The target is a ferrous iron transporter FeoA-like domain-containing protein from Bifidobacterium.

Target sequence: MSSTSPSHSLTLETCPLNTDVVIRAIALDERHRFRMLELGLRDGVTVRVVQKSNFGGRVVAKGTERIALDESTARSIHVTTTTAQTAH

Starting minibinder sequence: PSLAEIARAAAEVNLEAARGEDSLFRGFEPLSREQTLAALRRRFPGLSEAELRRAIDRMARVARRYARELRRRGELELSWTREQVREVVRRLQ

The predicted pose of the binder on its target:
Amino acid sequence: MSSTSPSHSLTLETCPLNTDVVIRAIALDERHRFRMLELGLRDGVTVRVVQKSNFGGRVVAKGTERIALDESTARSIHVTTTTAQTAH
Amino acid sequence: PSLAEIARAAAEVNLEAARGEDSLFRGFEPLSREQTLAALRRRFPGLSEAELRRAIDRMARVARRYARELRRRGELELSWTREQVREVVRRLQ
């Protein structure tokens, strides 16, 4: 029972700061997913949460750009750490 | 100063220093916890870290309650607006 949980169930809200993660799923409605695509945030993209806001949001770095996401949006974006994907 | 007064000051600092959209930054984002702590230490040099953290947590709870209201009304998209952060300040009075 206690060992059946997925070991890589992280979101942009819960992942460690300043750690590269890969977007795996965006559990938002179509309108919000389109907005994410316009920002360059989609399945397979590597990002890093660089700041945790006192209002619950996150600042996400994608290359040289920074993107502010409120807490609910960040919670809906599922990621994996690069450690889980490291081959070499 | 009271916990409420410190919490309101924390929100005011966030409103004043919040980062808005530009060529390298998308959206609008209030300060981090660390940035808020630093600003509060300057305003209230005699207060303990624990007191400042409690005040910041109070501000955060008010902001989260407001965010839930905004979301129910469809008024909070991907990030905050300046006006919405200003309302958090008002709610800490």
């Amino acid at each position: 029972m206690s060992s059946t949980s997925p070991s890589h169930s992280l979101t942009l809200e819960t992942c460690p700061l300043n750690t590269d993660v890969v977007i795996r799923a965006i559990a938002l409605d179509e309108r919000h997913r389109f907005r994410m695509l316009e920002l360059g945030l989609r399945d397979g993209v590597t990002v890093r949460v660089v700041q945790k806001s006192n209002f619950g949001g996150r600042v996400v770095a994608k290359g040289t750009e920074r993107i502010a996401l409120d807490e609910s949006t960040a919670r809906s974006i599922h990621v994996t750490t690069t450690t889980a994907q490291t081959a070499h | 100063p009271s916990l409420a007064e410190i919490a309101r000051a924390a929100a005011e600092v966030n409103l004043e220093a919040a980062r808005g959209e530009d060529s390298l930054f998308r959206g609008f984002e209030p300060l981090s916890r660390e940035q808020t702590l630093a600003a509060l230490r300057r305003r209230f040099p005699g207060l303990s870290e624990a007191e400042l953290r409690r005040a910041i947590d109070r501000m955060a709870r008010v902001a989260r309650r407001y965010a839930r209201e905004l979301r129910r009304r469809g008024e909070l998209e991907l990030s905050w607006t300046r006006e919405q952060v200003r309302e958090v300040v008002r709610r800490l009075q």

All structures and binding effects are computed rather than measured, and may be mistaken.

## Variant 1

With S32Y+T36Q, the binder is predicted to fall far short of the starting design. Originally, binder loop residue S32 rests against target Q51, and T36 in helix 2 hydrogen-bonds to target N54. The variant has no reliable pose, so crowding by the larger side chains is only a possible explanation.

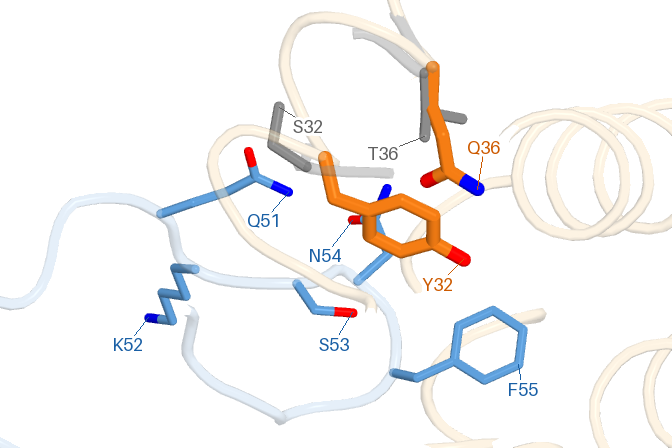
S32Y+T36Q laid onto the earlier design's pose near target Q51, N54 and F55, with old side chains gray, new ones orange and target residues blue. Only one of the repeated predictions is pictured each time, with dashes for its possible hydrogen bonds; the text follows the consensus of the predictions, so the two can differ.

## Variant 2

The swaps N14W+A60H rank far below the starting design in predicted binding. Binder N14 in helix 1 lies against target F55, while A60 in helix 3 grazes target N54. The new complex is uncertain, but there may be too little room for one or both added rings.

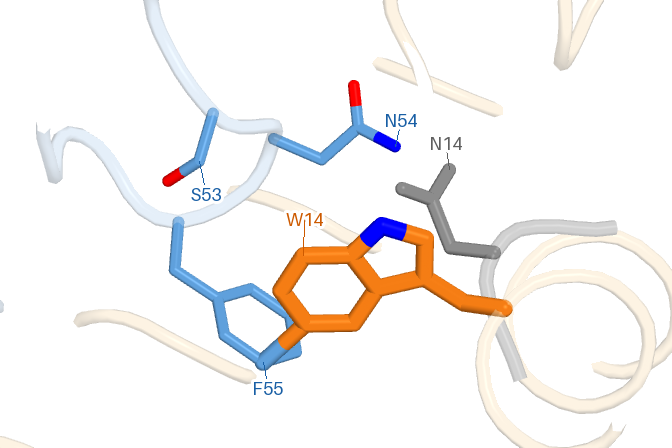
N14W beside target S53, N54 and F55.

## Variant 3

For the binder carrying N14H+G27T+Q35I, modelled association is disfavored relative to the start. The swaps replace a partner of target F55 at position 14, along with loop G27 and helix 2 Q35, which only skim target A68 and Q51, respectively. No dependable pose emerges to show which swap matters.

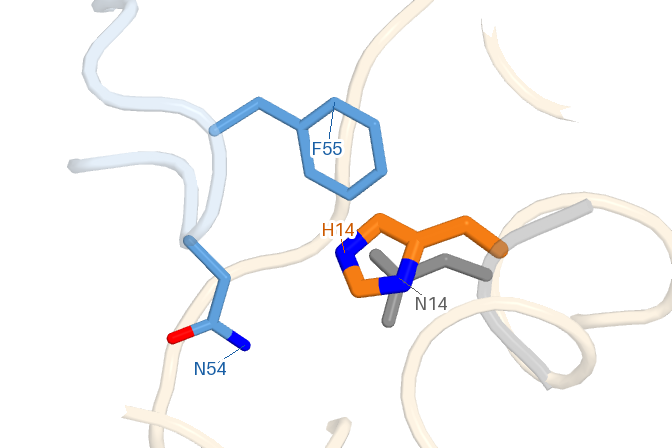
N14H laid onto the earlier design's pose near target N54 and F55.

## Variant 4

In the P30V+S79N variant, predicted binding is diminished. In the starting binder's loops, P30 contacts target F55 and makes a backbone hydrogen bond to target Q51, while S79 sits against target A68. Losing proline's rigidity could loosen its loop, although the variant cannot be placed reliably.

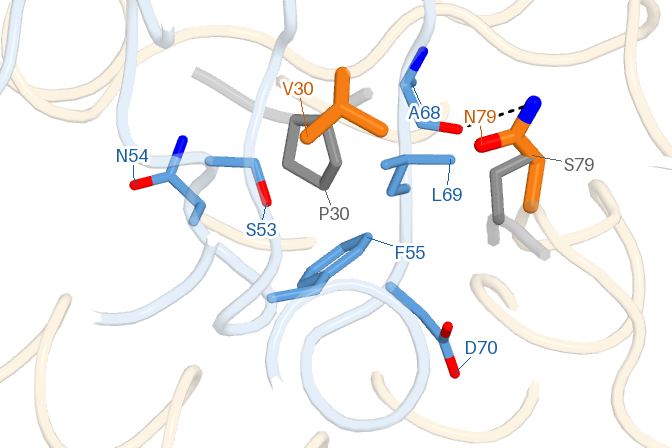
P30V+S79N with target N54, F55, A68 and D70.

## Variant 5

For R33D+V85I, binding is expected to fall, and the starting design is kept. In binder helix 2, D33 settles against target N54, which R33 only brushed. In helix 4, I85 retains valine's contact with target F55. Elsewhere, binder L78 loses touch with target H32, but these modest changes do not clearly explain the decline.

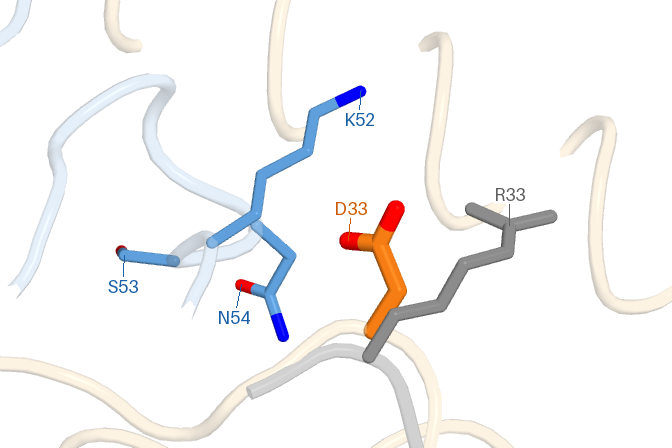
R33D beside target K52, S53 and N54.

## Variant 6

With R64K+L78Q, the binder is predicted to outperform the start, and both swaps are carried forward. Binder loop residue L78 lay against target H32, R35 and M36. Glutamine keeps the contact with target M36 and the backbone bond to D70, reaches L39, and hydrogen-bonds to R35 and the A68 backbone. It plausibly suits a site where polar groups border nonpolar side chains.

In binder helix 3, K64 gives up arginine's salt bridge to target E71, and elsewhere binder P30 loses its bond to target Q51. The contacts point toward position 78, but neither swap is tested alone.

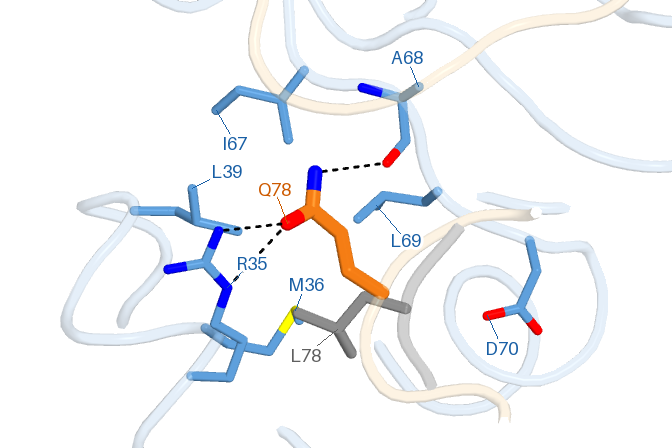
L78Q among target R35, M36, L39, A68 and D70.

## Variant 7

The pair S32T+Q78P ranks far below the best design so far in predicted binding. Binder S32 had touched target Q51 and bonded through its backbone to target N54. Proline at 78 removes glutamine's hydrogen-bonding side chain and lacks a backbone NH, so it may also disturb pairing with target D70. No trustworthy pose is available to confirm this.

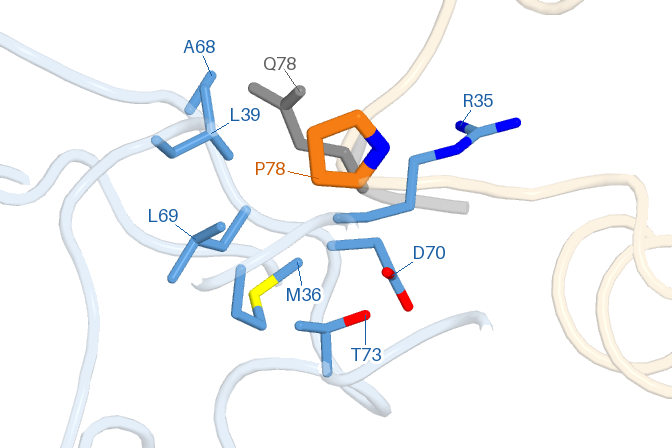
Q78P near target R35, M36, A68 and D70.

## Variant 8

For the binder carrying F25Q+T36P, modelled association is strongly disfavored. Binder loop residue F25 had covered target strand residues V59, R66 and A68, and T36 had hydrogen-bonded to target N54. The new arrangement is unresolved, but glutamine offers less nonpolar surface, and proline removes a hydroxyl and may distort helix 2.

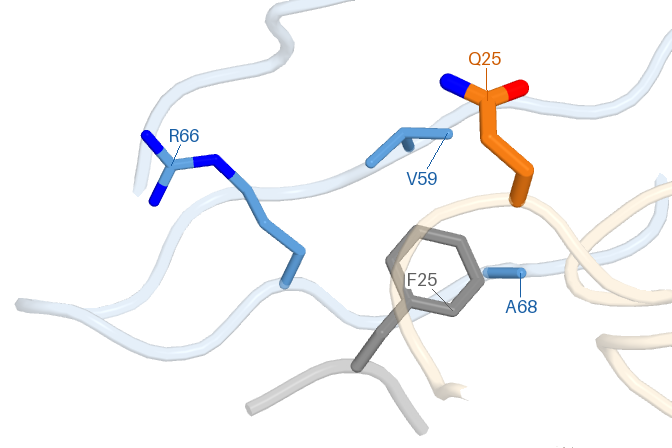
F25Q laid onto the earlier design's pose near target V59, R66 and A68.

## Variant 9

In the P30L+Q78A variant, predicted binding is greatly diminished. Binder P30 had rested on target F55, while Q78 had reached target R35, M36 and L39. Alanine is probably too short to span that site, and leucine lacks proline's backbone constraint. Without a credible pose, either could be responsible.

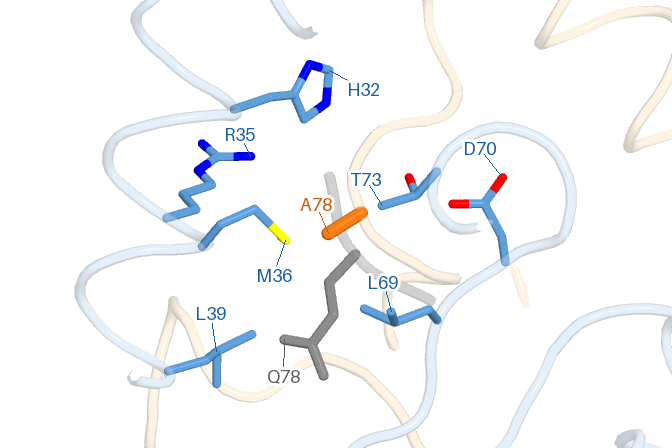
Q78A near target R35, M36, L39 and D70.

## Variant 10

For F25A+F28H+Q78L, binding is expected to fall sharply. Binder A25 loses phenylalanine's contacts with the target strands and merely grazes target L39, while H28 loses a faint contact with target A68. L78 resumes its original contacts, without glutamine's side-chain hydrogen bonds.

Nearby, binder L24 loses its backbone bond to target R66, and binder R26 parts from target L39 and E65. New backbone bonds from binder L31 and R33 to target N54 do not compensate. This suggests that F25, F28 or both help hold their loop against the target strand.

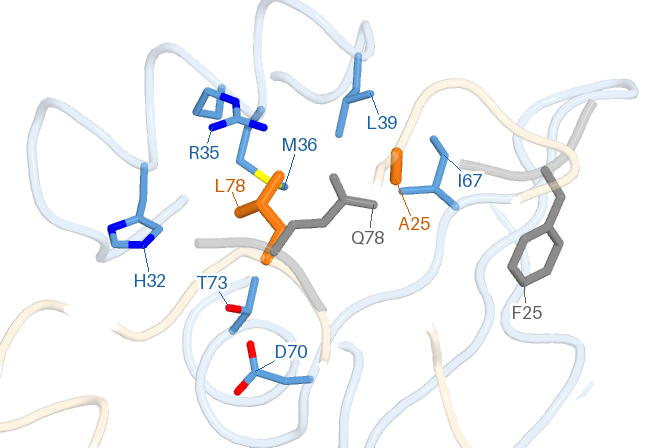
Q78L+F25A with target H32, R35, M36, L39 and I67.

## Variant 11

With R33Q+K64R+G74N, the binder is predicted to perform about like the best design so far, and the swaps are not kept. Binder Q33 gains closer contact and a backbone hydrogen bond with target N54. R64 and loop residue N74 only brush target E71 and H32, respectively, where their predecessors had no steady partner. Binder L76 adds a backbone bond to target H32 and E77 a salt bridge to target R31, but binder R71 approaches target R75. That repulsion may offset the gains.

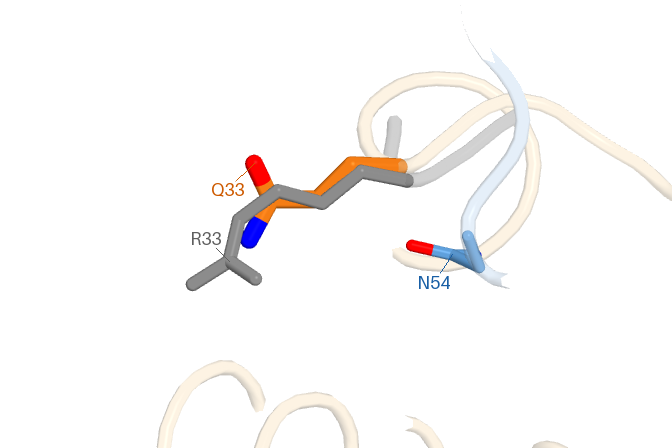
R33Q beside target N54.

## Variant 12

The swaps F25I+E29R rank below the best design so far in predicted binding. Binder I25 keeps contact with target R66 but loses V59 and A68, and neighboring binder R26 leaves target I67. In the same loop, R29 retains glutamate's contact with target V59 and adds a hydrogen bond to target Q51. Branched isoleucine may cover the strand surface less well than a flat ring.

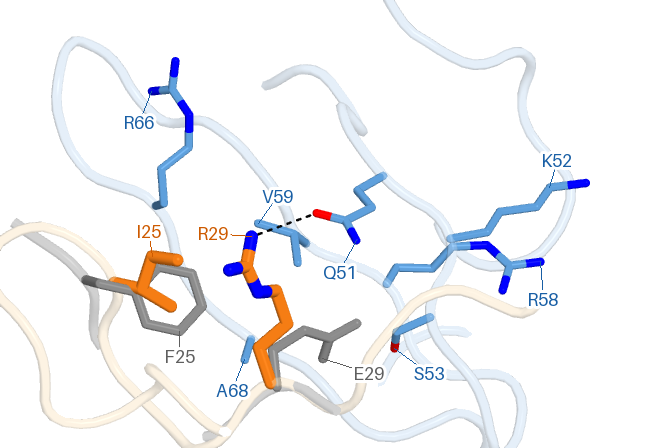
E29R+F25I with target Q51, V59, R66 and A68.

## Variant 13

For the binder carrying R26Y+I56S+Q78Y, modelled association is favored over the best design so far, and all three swaps are carried forward. Binder Y26 trades the salt bridge with target E65 for surface contact, while still touching target L39 and I67 and pairing with the R66 and A68 backbone. Binder Y78 gives up glutamine's side-chain hydrogen bonds but spreads across target R35, M36, L39, I67 and L69, keeping the D70 backbone bond. Aromatic rings plausibly suit this largely nonpolar patch between helix and strand.

In binder helix 3, S56 hydrogen-bonds to target N54, which isoleucine hardly reached, and K64 now forms a salt bridge with target E71. The gain cannot be assigned to any one swap.

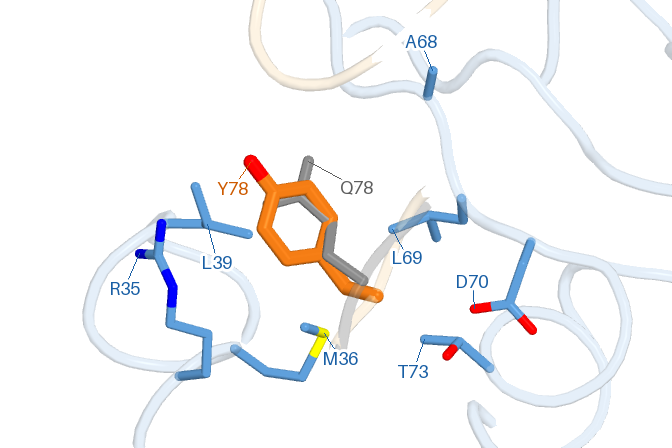
Q78Y among target R35, M36, L39, L69 and D70.

## Variant 14

In the Y78G+W80F variant, predicted binding is greatly diminished. Glycine removes the ring that covered the patch around target M36 and L39, and makes the binder loop more flexible. F80 offers a smaller ring than the tryptophan that met target F55. Lost nonpolar contact is a likely cause, although the pose is uncertain.

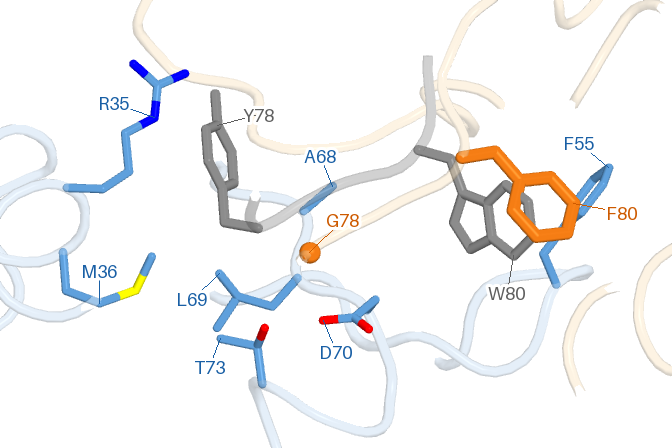
Y78G+W80F with target R35, M36, F55 and L69.

## Variant 15

For L24G+A60R, binding is expected to rise, and both swaps are kept. Binder G24 preserves leucine's backbone bond to target R66, and R60, like alanine, only skims target N54. The contacts do not explain the gain. Glycine might ease the loop's geometry, or arginine might suit a partly exposed helix position.

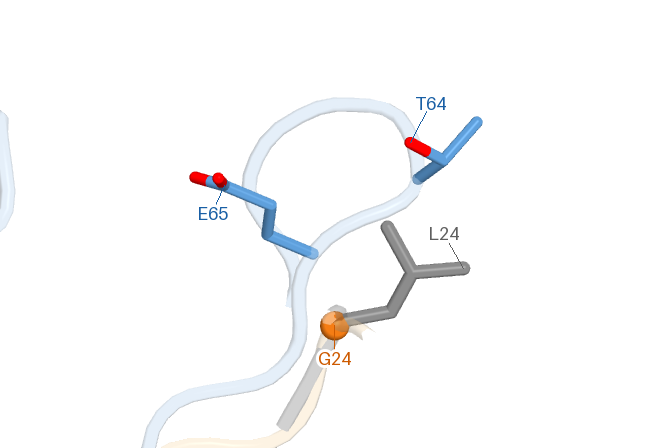
L24G near target T64 and E65.

## Variant 16

With G24N+K64R+S79F, the binder is predicted to fall far short of the best design so far. Binder N24 keeps the backbone bond to target R66. R64 keeps the salt bridge to target E71 but lies near the like-charged target R75. F79 replaces serine's hydrogen bond to the target A68 backbone with surface contact, and binder V88 separates from target F55. Repulsion, the lost bond and reduced loop freedom could each contribute.

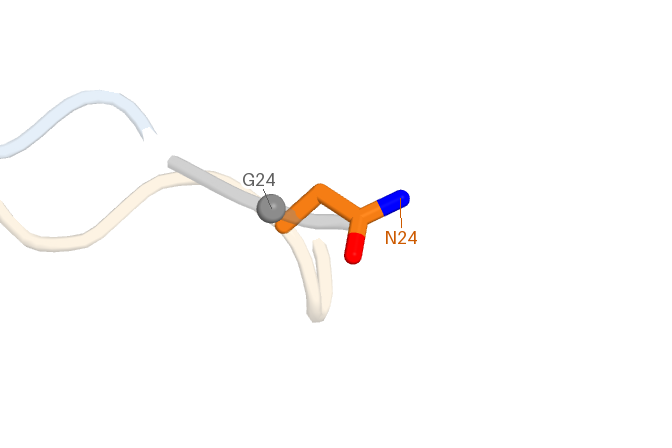
G24N, with no target residue close enough to be drawn.

## Variant 17

The pair S32I+T36E ranks far below the best design so far in predicted binding. Binder S32 had only light contact with target Q51 through N54, and T36 with target N54, so lost contacts explain little. The variant has no reliable pose. Small hydroxyl side chains may be needed for fit here, or to stabilize the start of helix 2.

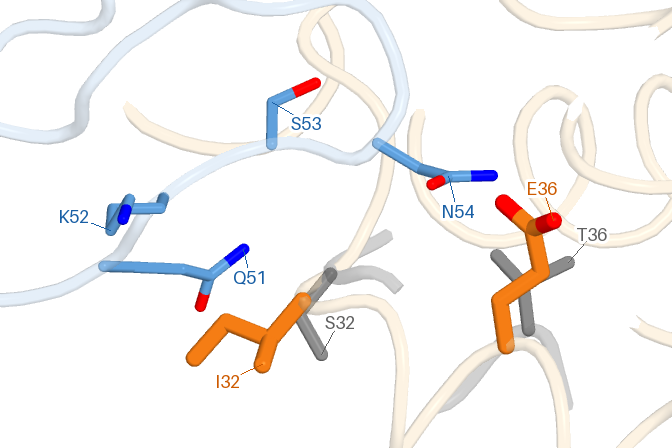
S32I+T36E laid onto the earlier design's pose near target Q51, K52, S53 and N54.

## Variant 18

For the binder carrying F25W+A63G+R71V, modelled association is strongly disfavored. Binder F25 had lain against target R66 and A68. In helix 3, A63 had touched target F55, and R71 had made a salt bridge to target D70 and a hydrogen bond to target S72. Valine cannot supply these polar bonds, glycine may weaken the helix, and tryptophan may be too large. The uncertain complex leaves all these explanations open.

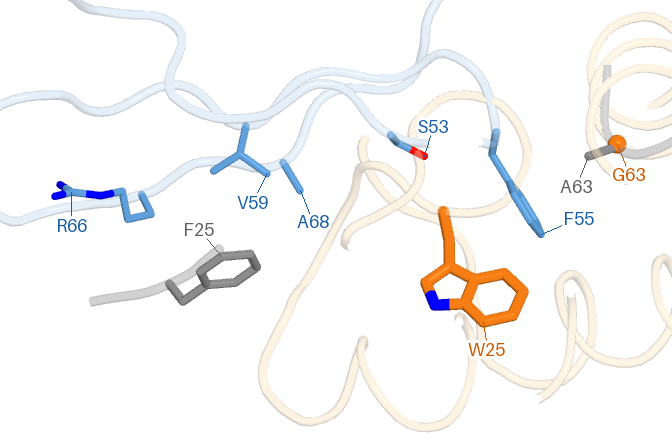
F25W+A63G laid onto the earlier design's pose near target F55, V59, R66 and A68.

## What this target wants from a binder

The best design overall is variant 15, which carries L24G+R26Y+I56S+A60R+R64K+L78Y relative to the start and is predicted to bind far better.

Final sequence: PSLAEIARAAAEVNLEAARGEDSGFYGFEPLSREQTLAALRRRFPGLSEAELRRASDRMRRVAKRYARELRRRGELEYSWTREQVREVVRRLQ

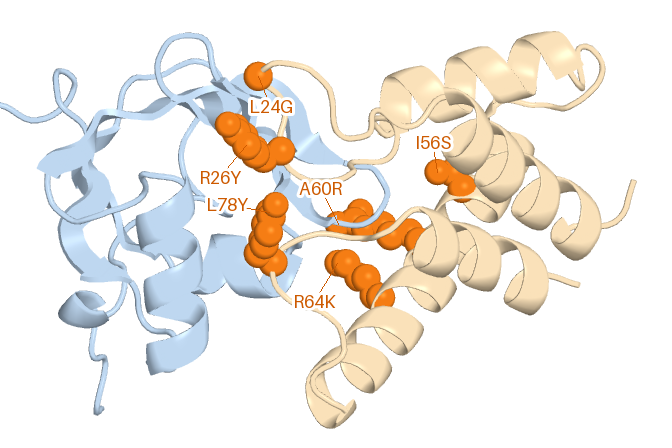
The final complex, with the target pale blue, the binder pale orange and side chains that differ from the start as orange spheres.

The predictions favor binder loops that pair with the target backbone: positions 24 and 26 along target R66 and A68, position 31 with target N54, and position 78 with target D70. They also favor aromatic side chains beside these bonds, with binder F25 over target R66 and A68, and Y26 and Y78 on the nonpolar patch around target L39. Target F55 is surrounded by binder N14, P30, M59, A63, W80, V85 and V88, a mostly nonpolar set that no variant alters with a predicted gain.

At the polar edges, the favored design places a small hydrogen-bonding S56 by target N54 and matches charges, with binder K64, R71 and E77 facing target E71, D70 and R35, respectively. It also keeps S32 and T36 small, and includes G24 and R60 for reasons the contacts leave unclear.

The predictions disfavor variants with glycine, alanine or proline at binder position 78, replacements of F25 or P30, rings at 14, or added bulk at 32 and 36. Because every variant combines swaps, each preference for a single position remains an inference.